Scientist: The target is a leucine-rich repeat protein from Perkinsela sp. CCAP 1560/4, or possibly one domain of it: MFFMSFLLVDPIAIGRADKHSMPHQTLMEMLVADLQDKKCFRDKNGDFHDINSWEGISLTQDGEVDSIDLDCYVDFRFFDDSDDEDNDDEDPDAEGVVRPGGSIDLQWIPSSVTDFSAPDLKLAGSIDTRTLPRELNDLNLENNRFSGTFNAAGLPQSVHILNVSHNQLCGSLDLTSLPQKLRVFDVSHNDFSGSINLSSLPTKLNALLLQDNRLSGSIDLRFLPRKLLNCRLEQNKFEQEVVVFASDRSRMSRVFLDNGKFQSFVDADGGKVPMNVSANGKVVSLRIC

The starting design is an 89-residue helical minibinder: MKSKRKLKNAHEYIVKLVLDFIYFEIDYLKKNINDKKEFEEELNAHIDYFVDDKFESFADYLGDDVSEEELEEFFEEVLKIVKFKVEKL

The predicted pose of the binder on its target:
Amino acid sequence: MFFMSFLLVDPIAIGRADKHSMPHQTLMEMLVADLQDKKCFRDKNGDFHDINSWEGISLTQDGEVDSIDLDCYVDFRFFDDSDDEDNDDEDPDAEGVVRPGGSIDLQWIPSSVTDFSAPDLKLAGSIDTRTLPRELNDLNLENNRFSGTFNAAGLPQSVHILNVSHNQLCGSLDLTSLPQKLRVFDVSHNDFSGSINLSSLPTKLNALLLQDNRLSGSIDLRFLPRKLLNCRLEQNKFEQEVVVFASDRSRMSRVFLDNGKFQSFVDADGGKVPMNVSANGKVVSLRIC
Amino acid sequence: MKSKRKLKNAHEYIVKLVLDFIYFEIDYLKKNINDKKEFEEELNAHIDYFVDDKFESFADYLGDDVSEEELEEFFEEVLKIVKFKVEKL
């Protein structure tokens, strides 16, 4: 009976199997389909160029996409504040320049991709971490309009560098489920809220950049990883009487906090932690070890 | 291609992280070290330490895609850029 067979089929598994068998040309065309301006990927007839000619796209010898770098398409002219009389730049259709708005659906990133970068492109959409390529090493979505929640537990275990700073992401952050290979976690300048747990950070983490969010509650700094250099927590809603740090002299970290939100800073033995106040008086930086 | 992208990513983040740290370290050292020679020696030691530490932290990320010669050139380039930017302070 044919109706019994389709009841056993998982629709999500079918969708992923279908994507896996799709030509990388098709996946890339789906990926850029909802960009507001796609002219750099199309010829004069409106047909997509072969992806081996797309600037910023790297292919293996087998024709599989392994790197997607859209930051080479950033419009540099918006930094130009020159006089109106001295206009040498009369080429308005620079073919290497992308000015998307619109949206991007990250589920179409080919599964072979290890590096994805699309900063400063005014991109909307959500970030479904469970759909990201499982061999992804780097994700850079800095300075876009991505919104919704961010599921850190869905991140690929291979991720070393994550930058989703300067977006409109919201909800809570589960820092206990970060990938163990993570070196950089930059979610700064978003709308994340709630409390955080710093007791189970990845042991190789170099940078935890959480500044300019709506994070709140108390923080416990006794368990920072030994490789952590920069821990930025300023421009949040943290407030507590005493902040406690590890006494371990093998750590070399600098922690940044809002000034005036904390009464004292001590290590676990009750010793004072050295601090400096920033020039504008709004931030304290604490040198650990 | 792949190694070039990884080197670019590592370069950008190592320089950014070290400069952010060193910028605040300069203020600390100025408050605690009065002798100019001692200050410069301590600052350079900090720069060397942090650049080397971040290079080690990114070694696994760079992996087999980057030759040993490329890694040495990368380290030297990052160190030069950090020291140049610090000298402009």

What is the site like?

Colleague: It spans the target's strands and adjoining loops, mixing acids such as D69 and D138, hydrophobic residues such as L229 and F256, and arginines such as R183 and R254. All structures and binding outcomes here are predictions, not experimental measurements. Each variant is compared with the parent, meaning the best design so far.

Scientist: Take N to K at position 9, in binder helix 1. The starting design has no reliable pose, so its contacts are unknown. Is the predicted effect beneficial, detrimental or neutral?

Colleague: Detrimental. The variant has no reliable pose either, so I can't give a structural reason.

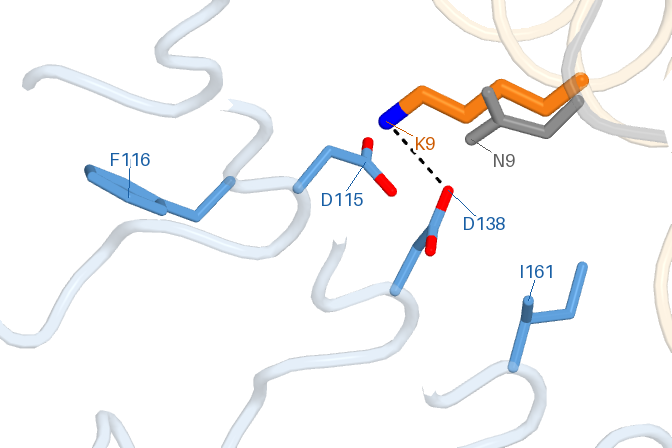
N to K at position 9 near target D115 and D138, with the old side chain gray, the new one orange and target residues blue. Only one of the repeated predictions is pictured each time, with dashes for its possible hydrogen bonds; the description keeps to bonds found in a majority of the models.

Scientist: What would you anticipate from K to N at position 16 with D to T at position 53, in helix 2?

Colleague: A decline in predicted binding. Two charges go, but the placement stays uncertain and neither change can be singled out.

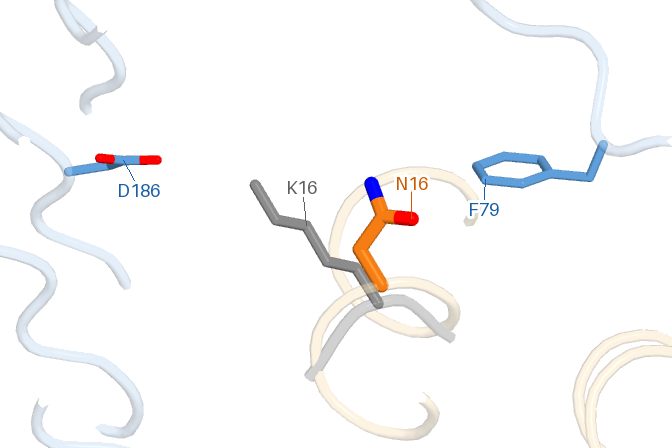
K to N at position 16, with target F79 and D186.

Scientist: Suppose I claim that Y to R at position 13 with E to D at position 25 binds about as well as the parent. True or false?

Colleague: False; it is predicted to bind worse. Helix 1 loses a ring and has an acid shortened, with no dependable contacts to interpret.

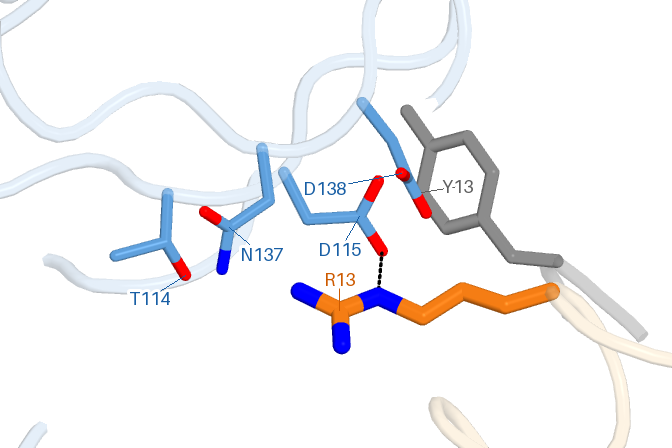
Y to R at position 13, the old binder overlaid on the new pose, with target D115 and D138.

Scientist: Does association become less stable with K to Y at position 8, K to F at position 16 and F to Y at position 58?

Colleague: Yes, it is predicted to. Trading lysines for rings doesn't settle the pose.

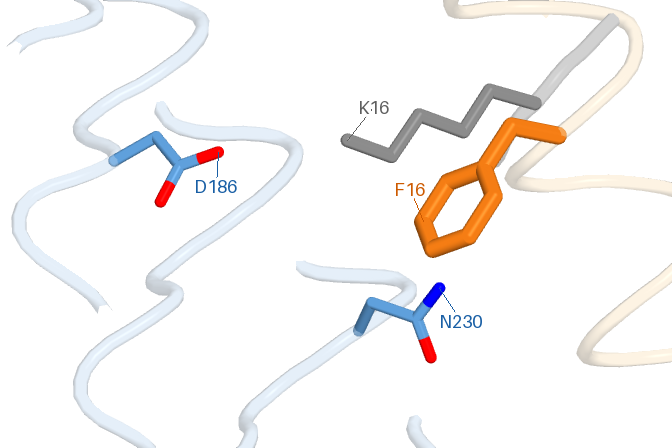
K to F at position 16, with target D186 and N230.

Scientist: How would you label E to M at position 25, Y to F at position 28 and K to R at position 54?

Colleague: Detrimental, as modelled. Helix 1 becomes more hydrophobic, yet the docking remains too uncertain to explain the result.

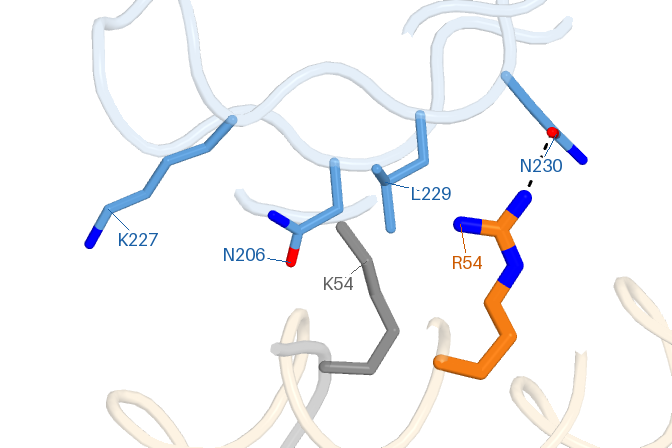
K to R at position 54, with target N206, K227, L229 and N230.

Scientist: What do you expect from K to H at position 54 with Y to H at position 61, both in helix 2?

Colleague: A predicted decline, again without a trustworthy pose. All these variants are dropped, leaving the starting design as the parent.

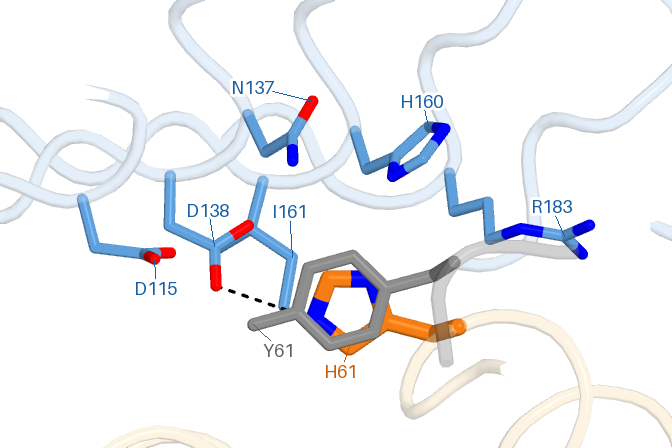
Y to H at position 61, with target D138, H160, I161 and R183.

Scientist: E to Y at position 12 with Y to E at position 28 binds about as well as the parent. True or false?

Colleague: False; it is predicted to bind better, and becomes the parent. A credible pose appears, with binder E28 hydrogen-bonding to target N276, while binder Y12 makes no lasting contact. Moving the acid along helix 1 may suit the target's charge pattern, though neither change is tested alone.

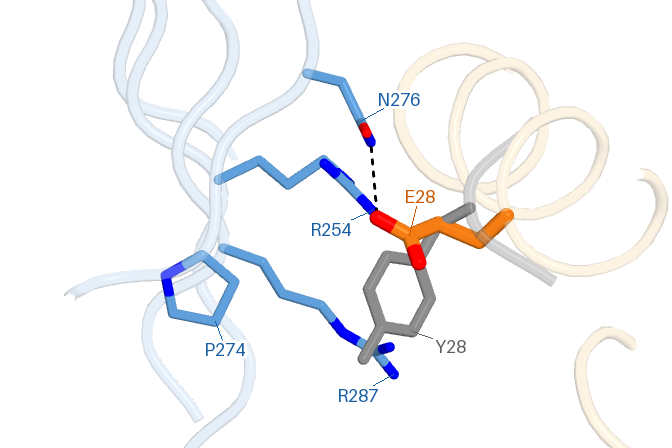
Y to E at position 28, with target R254, N276 and R287.

Scientist: Binder N9 now hydrogen-bonds to target D138, and binder F24 rests on target R254, F256 and S285. Do N to D at position 9 and F to N at position 24 destabilize the association?

Colleague: Yes, greatly, in the prediction, and the pose becomes unreliable again. An acid beside target D138 could be repelled, and asparagine lacks the ring's packing surface. Either or both could be responsible.

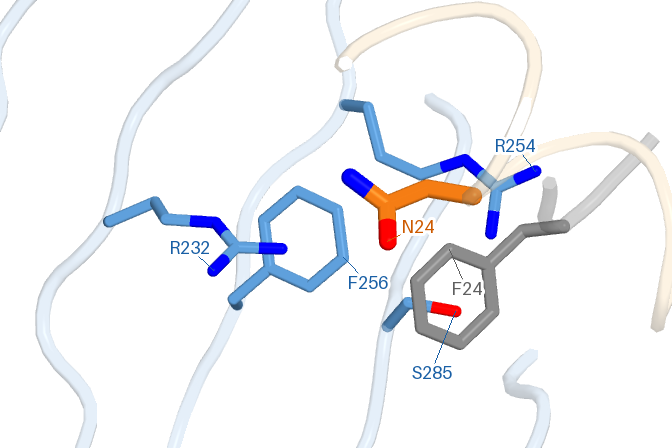
F to N at position 24, with target R232, R254, F256 and S285.

Scientist: In helix 2, binder Y49 lies against target M252, binder F50 against target L229 and M252, and binder D53 forms a salt bridge with target K227. What label fits Y to E at position 49, F to Y at position 50 and D to L at position 53?

Colleague: Strongly beneficial, as predicted, and all three carry forward. Binder E49 has no persistent contact, Y50 hydrogen-bonds to target R254, and binder L53 covers target L229 and M252. The pose shifts, giving binder R5, Y12 and Y13 new contacts while E25 and K54 lose polar ones. Plausibly leucine suits that hydrophobic patch while the hydroxyl secures the arginine, but the credit is shared.

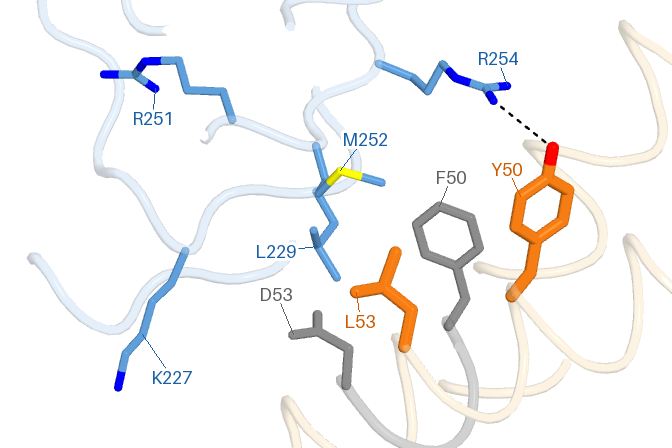
F to Y at position 50 and D to L at position 53, with target L229, M252 and R254.

Scientist: Binder F24 now sits against target F256, S278, V283 and S285. What do you anticipate from F to V at position 24?

Colleague: A decline in computed binding, so the parent stays. Valine reaches only target F256 and S285, and binder Y13, D20 and Y50 lose hydrogen bonds, although K54 gains one. Valine is probably too small for this patch.

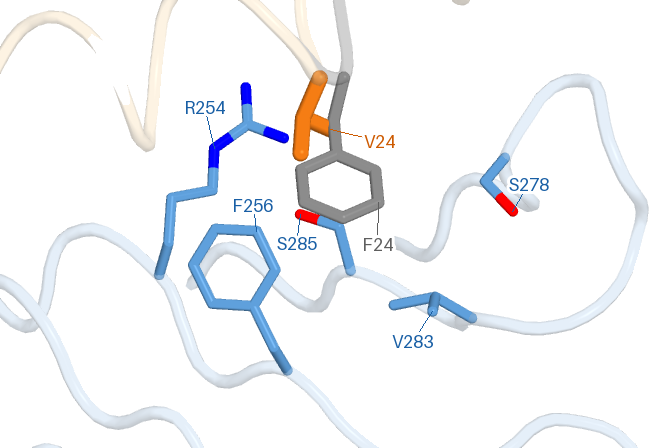
F to V at position 24, with target F256, S278, V283 and S285.

Scientist: Binder K54 leans on target L229. Would F to W at position 24 with K to L at position 54 match the parent?

Colleague: No, it is predicted to bind worse and is set aside. Tryptophan touches target F256, S278 and V283, and leucine still meets L229. But the pose moves: binder E25 and E28 gain salt bridges while L17 and D20 lose contacts. The larger ring may displace helix 1, though the leucine could contribute.

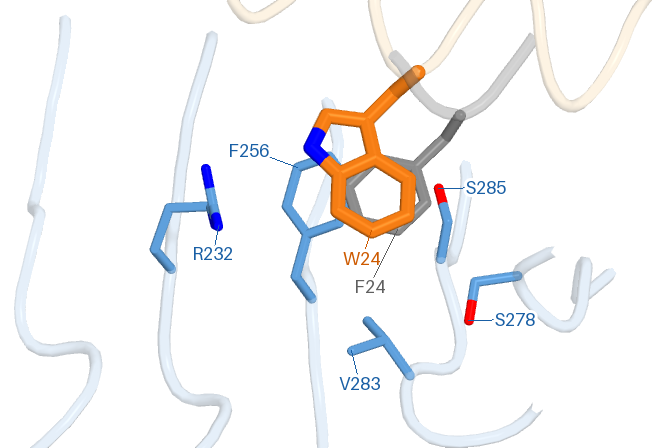
F to W at position 24, with target R232, F256, S278 and V283.

Scientist: Binder S57 only grazes target R183, N206 and L229. Does S to A at position 57 make the association less stable?

Colleague: No, it is predicted to become more stable, and this is the new parent. Alanine brushes the same residues, so contacts don't explain the gain. It may stabilize helix 2, since alanine favors helices more than serine does.

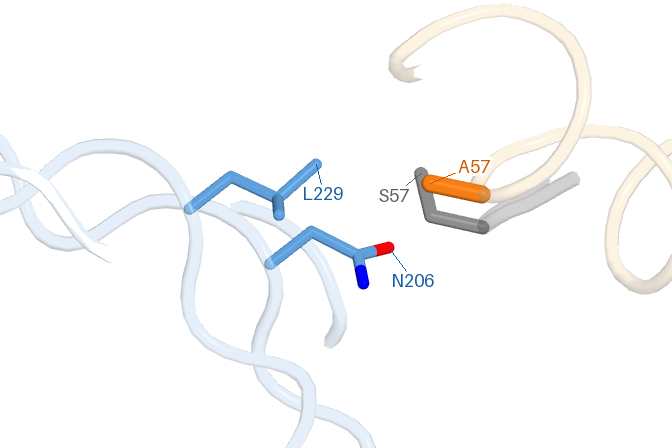
S to A at position 57, with target N206 and L229.

Scientist: Neither binder H11 nor F74, in helix 3, keeps a target contact. Which label goes on H to Y at position 11 with F to L at position 74?

Colleague: Neutral, by prediction, and the parent stays. Tyrosine finds no steady partner, leucine just skims target F78 and F79, and binder F21 loses touch with target L229. Both positions seem peripheral.

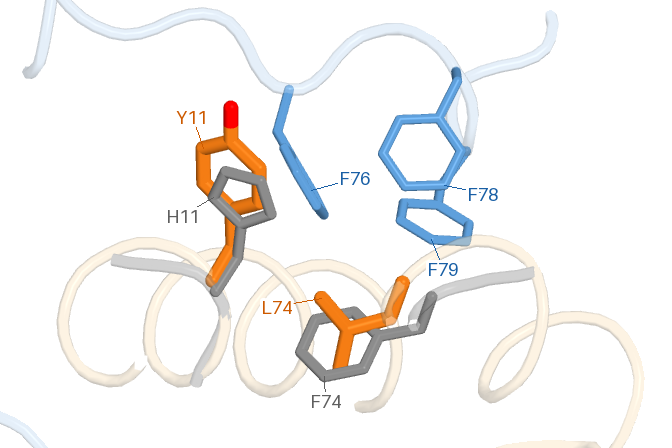
H to Y at position 11 and F to L at position 74, with target F76, F78 and F79.

Scientist: Binder D60 forms a salt bridge with target R183, while H11 and loop residue D65 have no regular partner. What do you expect from H to Y at position 11, D to E at position 60 and D to Y at position 65?

Colleague: A predicted decline, so none is kept. Binder Y11 meets target F78, binder E60 pairs with target R183 and K204, and binder Y65 hydrogen-bonds to target N137. However, the pose shifts, and binder R5, N9 and D20 lose contacts. The new interactions may come at the expense of helix 1's fit.

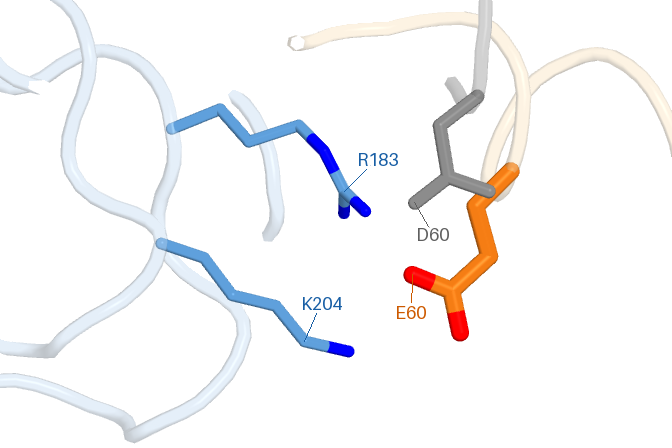
D to E at position 60, with target R183 and K204.

Scientist: Binder Y50 hydrogen-bonds to target R254. Y to V at position 50 binds about equally with the parent. True or false?

Colleague: False; it is predicted to bind far worse and is discarded. Valine holds no target contact, and binder F21 and L53 both come off target L229. This lone change suggests that tyrosine supports the surrounding packing as well as supplying a hydrogen bond.

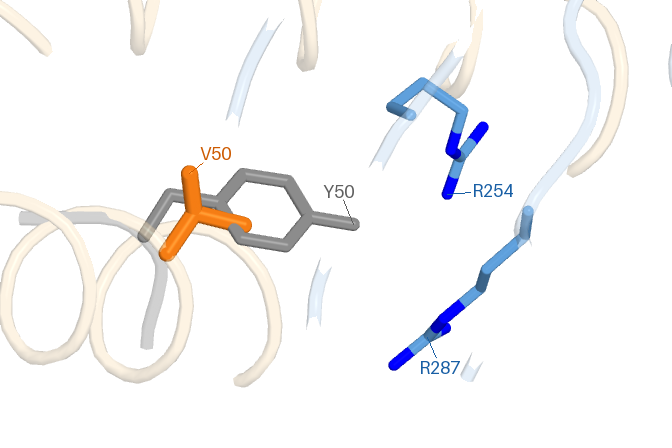
Y to V at position 50, with target R254 and R287.

Scientist: Binder D27 touches target A279, and binder E77, in helix 3, has no stable contact. Do D to N at position 27 and E to L at position 77 weaken the association?

Colleague: Yes, the predicted loss is large, and neither is kept. Asparagine still touches target A279 and leucine finds no partner, so local contacts don't account for it. Elsewhere, binder K16 gains a salt bridge with target D186, while binder Y13 and Y50 lose their hydrogen bonds to target D186 and R254.

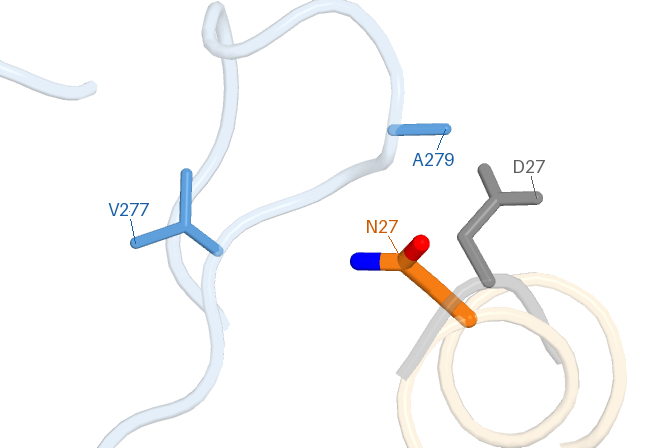
D to N at position 27, with target V277 and A279.

Scientist: Which design is best overall?

Colleague: The variant with alanine at position 57, which also inherits Y12, E28, E49, Y50 and L53. It has a confidently modelled interface and is predicted to bind far better than the start: MKSKRKLKNAHYYIVKLVLDFIYFEIDELKKNINDKKEFEEELNAHIDEYVDLKFEAFADYLGDDVSEEELEEFFEEVLKIVKFKVEKL

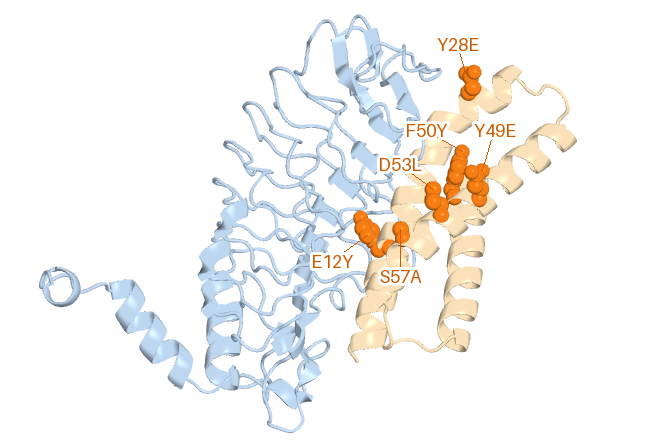
The final complex, with the target pale blue, the binder pale orange and side chains differing from the start as orange spheres.

Scientist: So what does this target want from a binder?

Colleague: The predictions favor two helices with hydrophobic contacts among polar anchors. The best evidence is for phenylalanine at binder position 24, against target F256 and V283, and tyrosine at 50, bonded to target R254. Alanine beats serine at 57. Leucine at 53 suits target L229 and M252, though it is never tested alone.

Other preferences are inferred from the modelled pose. Binder R5 and K8 offer positive charges to target D69 and D71, while binder D20, E25 and D60 offer acids to target R232, R254 and R183. Binder N9, Y12, Y13 and Y61 hydrogen-bond to target acids, and binder L17, F21 and F58 add hydrophobic packing.

The predictions argue against shrinking position 24 or 50. Less certainly, they disfavor tryptophan at 24, an acid at 9, removing the acids at 27 and 77 together, and adding peripheral contacts at the cost of helix 1's fit.